The nanobody covered a patch of a bacterial GH16 domain-containing protein made of β-strands and adjoining loops. The strands offered aromatic and aliphatic side chains along with backbone groups available for hydrogen bonding, while the loops were rich in asparagine. Every structure and outcome described here was computed, and none was measured.

Target sequence: MRSAQILGIAFVSSIAFAPLAEAKSVSFSGYQWEVRGGQGGPGPNTWDDRNAWVDANGYLHLKIAWRNGRWTAAEVYMPQQRLGFGTYQFKVIGRPDLFDDNVVLGLFNYTRPDVGPDATNEIDIEFAKWGGSQPQMGNWAVYPAVTGIPYSHQAYPISLGGTYSTHRFQWSSSQVFFQALHGHQDGNVNQMASWLFNPPDSVQRVPQNPLPVHMNFWLFQGRAPKNGQEAEVVIAEFKFTPAP

Starting nanobody: QVQLVESGGGSVQAGGSLRLSCAASGSTSSIYVFGWFRQAPGKEREGVAALITAINFPYYANSVKGRFTVSLDNAKNTVYLQMNSLKPEDTALYYCAARRNTGVVQNKPSNFDYWGQGTQVTVSA

Residues are numbered sequentially along each chain, without an antibody numbering scheme. Each round was compared with the parent sequence, meaning the best design up to that point.

## Round 1: T102R

The T102R mutation boosted predicted affinity for the target. In the binder's CDR3, T102 had only grazed target W195 and L196, whereas the longer arginine formed a hydrogen bond with target N198. Binder Q106 meanwhile lost its contact with target A193. The benefit may have come from the new bond or simply from removing the branched threonine. T102R was carried forward.

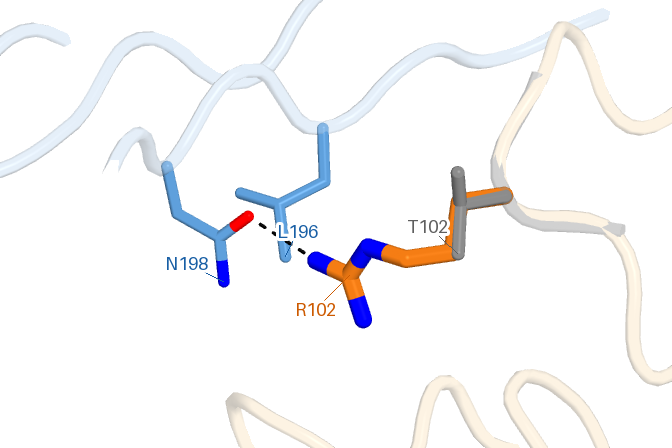
T102R near target L196 and N198, with the old side chain in gray, the new one in orange and target residues in blue. Throughout, dashed lines are the polar contacts of just the one model drawn; a bond that most other predictions lack is treated as absent in the text.

## Round 2: V105L

According to the prediction, V105L left the nanobody binding the target far less tightly. V105, in CDR3, had made a backbone-to-backbone hydrogen bond with S194 in a target strand, but with leucine the complex could not be modelled reliably. Valine branches close to the backbone and favors an extended conformation, so it may have supported this pairing better than leucine could. The parent sequence was retained.

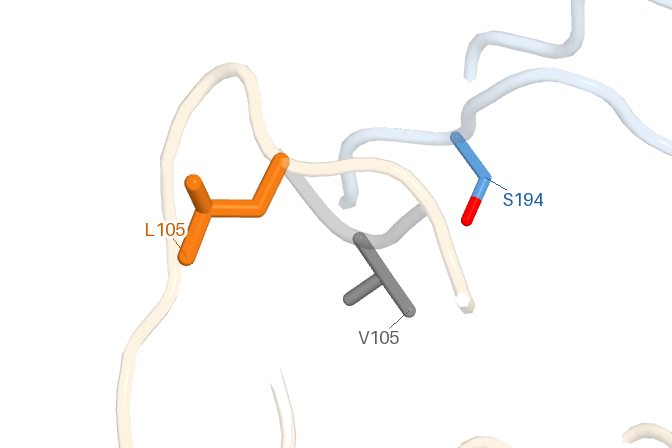
V105L superimposed on the parent's pose, beside target S194.

## Round 3: V105Q

As I read the prediction, V105Q was a large loss for binding. Again no dependable pose emerged, leaving the fate of the backbone bond to target S194 unknown. Glutamine is polar and leucine hydrophobic, but both are longer than valine and lack its β-branch, which suggested that shape mattered at this CDR3 position. Valine stayed.

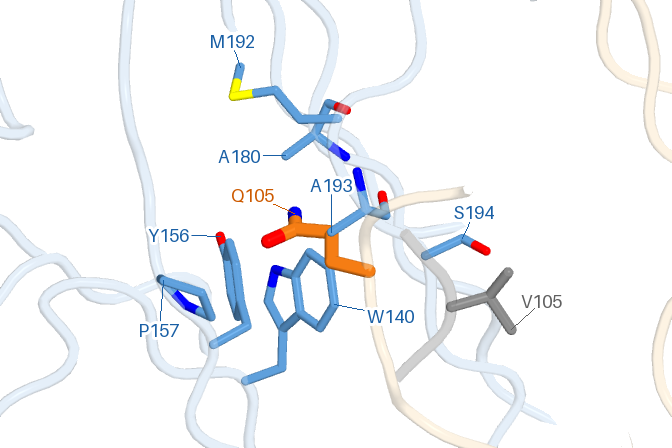
V105Q overlaid on the parent's pose, among target residues including W140, Y156, P157 and S194.

## Round 4: F57Y+Y59R

The F57Y+Y59R variant was predicted to lose much of its affinity for the target. In the parent's CDR2, F57 had rested against target F177, Q179 and N188, and Y59 against target N188 and Q191. The variant could not be placed with confidence. Either the added hydroxyl at 57 or the positive charge at 59 might have been hard to accommodate, but their effects could not be separated. Neither was kept.

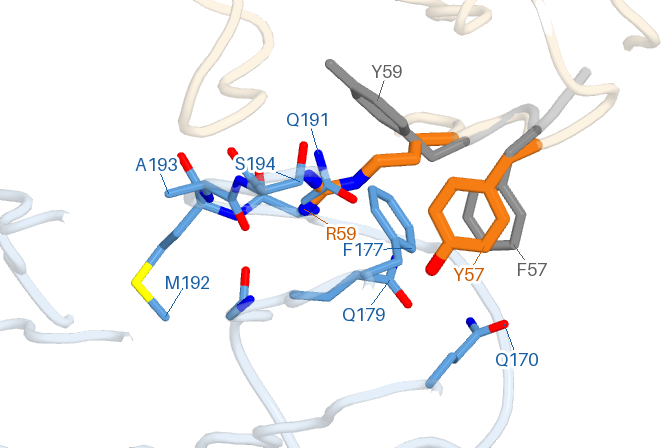
F57Y+Y59R superimposed on the parent's pose, with target residues including F177, Q179 and Q191.

## Round 5: N107F

After N107F, the binder showed a loss in computed affinity relative to the parent sequence. N107, in CDR3, had only brushed target Q191 and M192, and phenylalanine did no more. The contacts did not explain the loss, though a hydrophobic ring with little to bury against would bring no obvious benefit. The mutation was discarded.

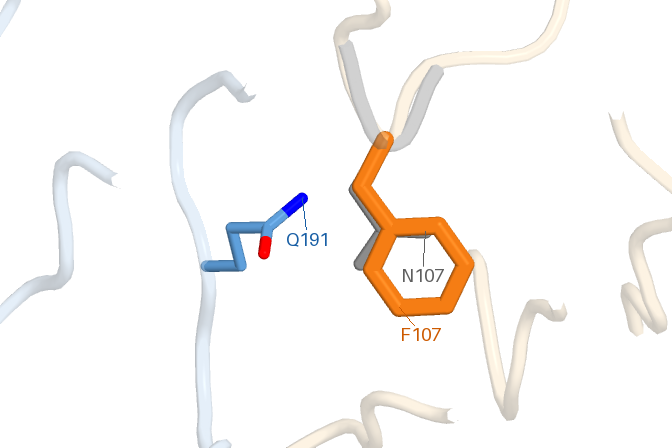
N107F beside target Q191.

## Round 6: Y59I

The Y59I mutation raised modelled affinity for the target. The CDR2 tyrosine had lain against target N188 and Q191, and isoleucine kept only the Q191 contact. Elsewhere, binder Q106 regained its contact with target A193, while binder N62 lost a backbone hydrogen bond to target N190.

A smaller aliphatic side chain may have let the binder settle more comfortably against this target loop, even though it touched less of it. Y59I joined T102R in the parent sequence.

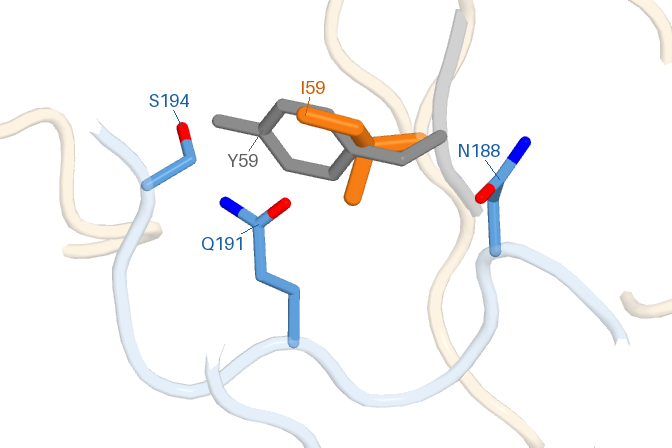
Y59I with target N188, Q191 and S194.

## Round 7: I55V

In the model, I55V left the nanobody binding far less tightly. I55, in CDR2, had spanned target F177 and L196, whereas valine reached only L196. The two side chains differ by a single carbon, so isoleucine's extra length was probably needed to fill the hydrophobic space beside F177. Even a conservative substitution could be costly, and this one was dropped.

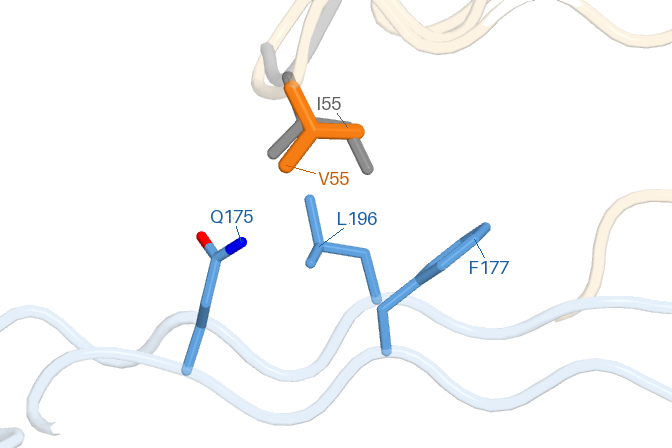
I55V with target Q175, F177 and L196.

## Round 8: Q106M

On my reading, Q106M was a non-event for predicted binding. Both glutamine and methionine at this CDR3 position leaned on target P157 and A193, although in the variant binder Y60 lost its backbone hydrogen bond with target N188. The two side chains have similar reach, which may have mattered more than polarity against these small nonpolar residues. The parent sequence kept Q106.

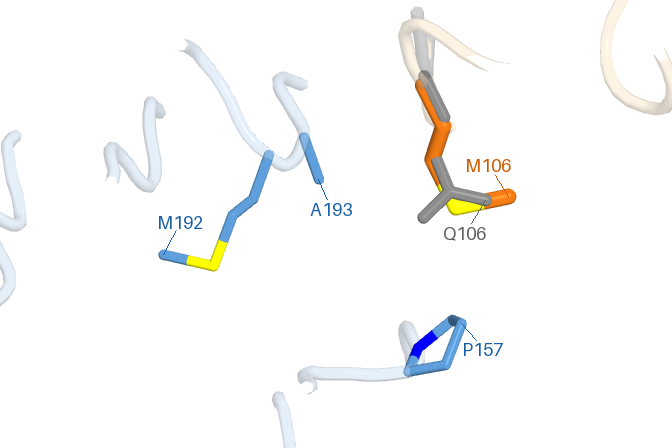
Q106M with target P157, M192 and A193.

## Round 9: F57T+G103L

The F57T+G103L variant was computed to lose a great deal of affinity. In CDR2, threonine traded phenylalanine's packing against target F177, Q179 and N188 for glancing contact with F177 and N188. In CDR3, G103 had skimmed target Q154, S194 and W195, and leucine now pressed against Q154 and W195.

The neighboring contacts changed too. Binder R102 gained contact with target L196, and binder V105 with target P157. Binder V104 formed a backbone hydrogen bond with target S194 but lost its packing against W140, Q154 and Y156. Displacing V104 from that largely aromatic site was a plausible cause of the loss, though this round isolated neither mutation. The pair was set aside.

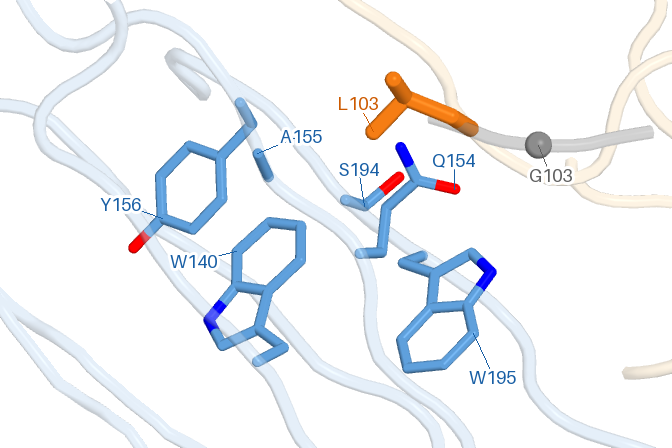
G103L among target residues including W140, Q154, Y156 and W195.

## Round 10: V105N

After V105N, the binder showed lower predicted affinity than the parent sequence. Asparagine preserved valine's backbone hydrogen bond with target S194, so the contacts alone did not account for the result. Together with leucine and glutamine, it suggested that this part of CDR3 benefited from a compact, hydrophobic, β-branched side chain. V105 was retained.

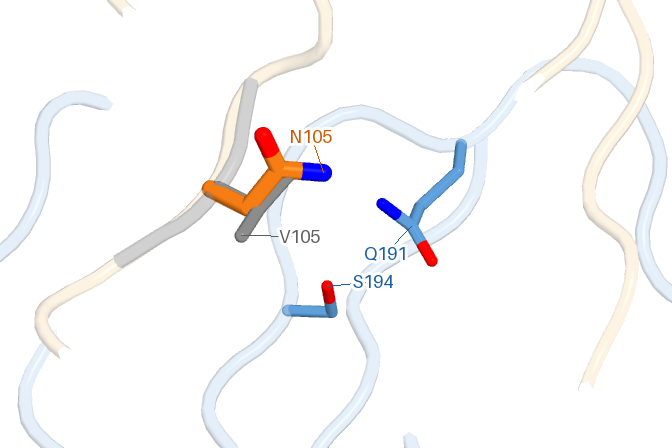
V105N with target Q191 and S194.

## Round 11: S110D

The S110D mutation left expected affinity about the same. Neither serine nor aspartate at this CDR3 position made consistent contact with the target, so the new negative charge presumably had little to act on across the interface. It was not carried forward.

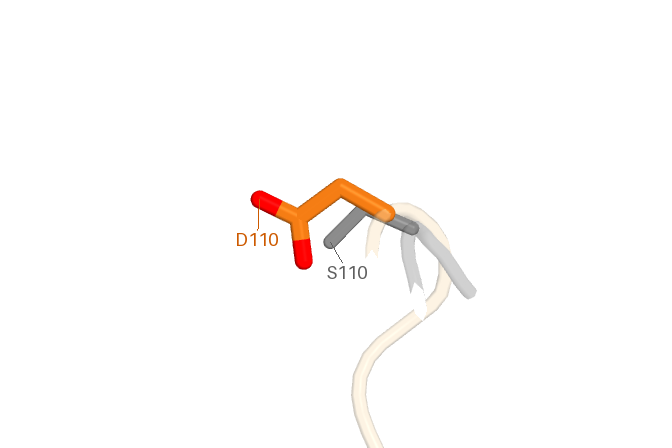
S110D, with no target residue near enough to be drawn.

## Round 12: F57T+R102S

By prediction, F57T+R102S left the nanobody binding the target more tightly. In CDR2, T57 kept phenylalanine's contact with target F177 while giving up those with Q179 and N188. In CDR3, S102 lost arginine's hydrogen bond to target N198 and made no lasting contact of its own.

The contacts offered no clear reason for the gain, and neither mutation could be credited alone. The result did suggest that the N198 bond was dispensable. It also showed that F57T, part of a losing pair in round 9, could belong to a better design with a different partner. Both mutations entered the parent sequence.

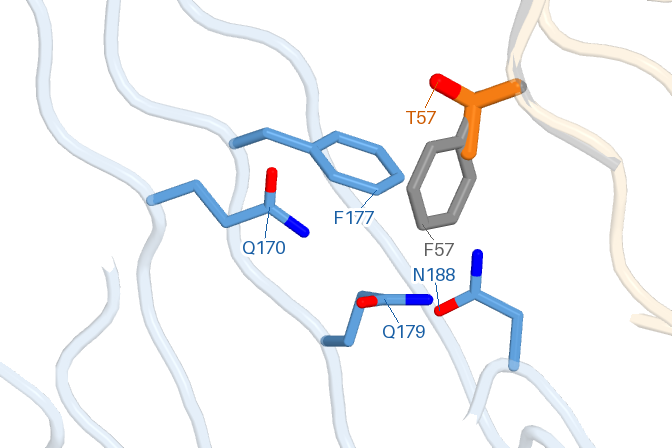
F57T with target Q170, F177, Q179 and N188.

## Round 13: G103Y

The way I saw it, G103Y was a heavy loss for modelled binding. Where the CDR3 glycine had made only light contact with target Q154, S194 and W195, tyrosine packed against W140, Q154, Y156 and W195. Binder S102 gained hydrogen bonds and packing with target L196, but binder Y32 lost both its hydrogen bond and its packing there, and binder T57 came away from target F177.

As in round 9, a bulky residue at 103 came with new contacts and the loss of established ones. Glycine's small size or flexibility probably helped the surrounding residues sit properly, and it was kept.

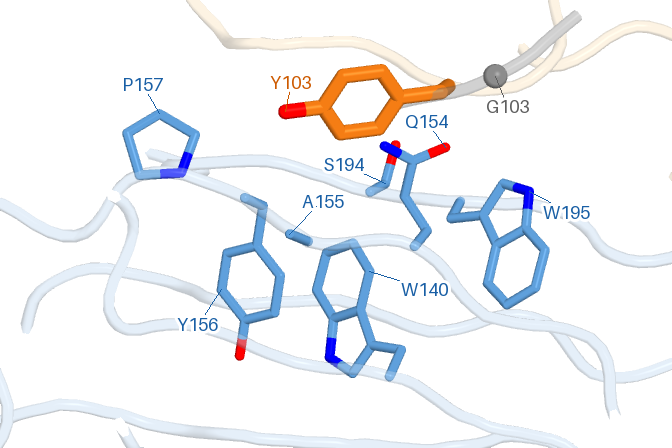
G103Y among target residues including W140, Q154, Y156 and W195.

## Round 14: I59Y

The I59Y variant was predicted to suffer a large drop in affinity. Isoleucine had touched target Q191, and restoring the original CDR2 tyrosine added back contact with N188. The extra contact did not explain the drop, but the result agreed with round 6: isoleucine was preferred whether position 57 held phenylalanine or threonine, perhaps because the tyrosine ring crowded the target loop. I59 stayed.

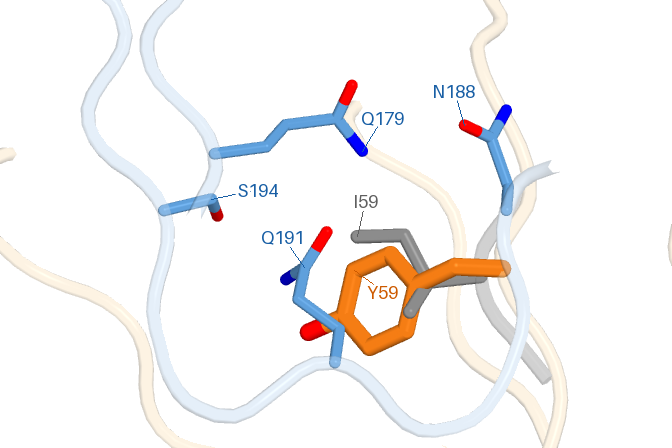
I59Y with target Q179, N188, Q191 and S194.

## The resulting design

The best design was the one from round 12, which carried F57T+Y59I+T102S relative to the start. It was predicted to bind far better than the starting nanobody, and its interface was modelled with confidence.

Final nanobody: QVQLVESGGGSVQAGGSLRLSCAASGSTSSIYVFGWFRQAPGKEREGVAALITAINTPIYANSVKGRFTVSLDNAKNTVYLQMNSLKPEDTALYYCAARRNSGVVQNKPSNFDYWGQGTQVTVSA

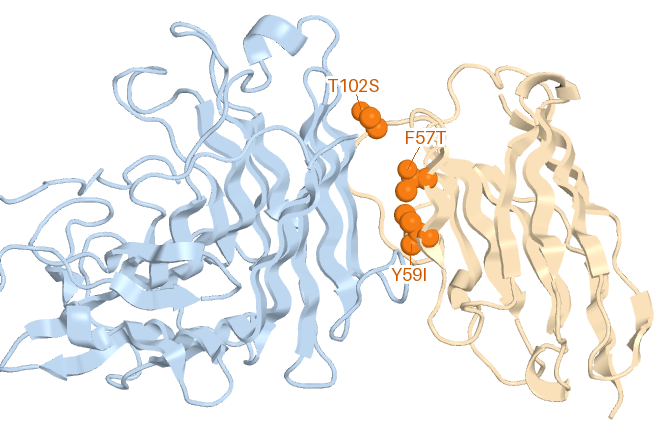
The final complex, with the target in pale blue, the binder in pale orange and side chains that differ from the start as orange spheres.

## What this target wanted

The predictions favored hydrophobic cover over target F177 and L196. Binder I52, I55 and T57 met F177, while I55 and Y32 met L196, with Y32 also hydrogen bonding to its backbone. Position 55 appeared to need isoleucine's full reach, whereas 57 did not need a ring, at least alongside S102.

Along the target loop from N188 to Q191, binder P58 and Y60 supplied backbone hydrogen bonds, and I59, N62 and K65 supplied packing. An aliphatic isoleucine was favored over tyrosine at 59.

In CDR3, the favored arrangement kept glycine at 103, V104 against target W140, Q154 and Y156, and a β-branched valine at 105 paired with the backbone of target S194. Either glutamine or methionine at 106 could cover target P157 and A193. The predictions argued against bulk at 103, leucine or amide side chains at 105, and phenylalanine at 107, and they did not reward new contacts that displaced V104 or Y32.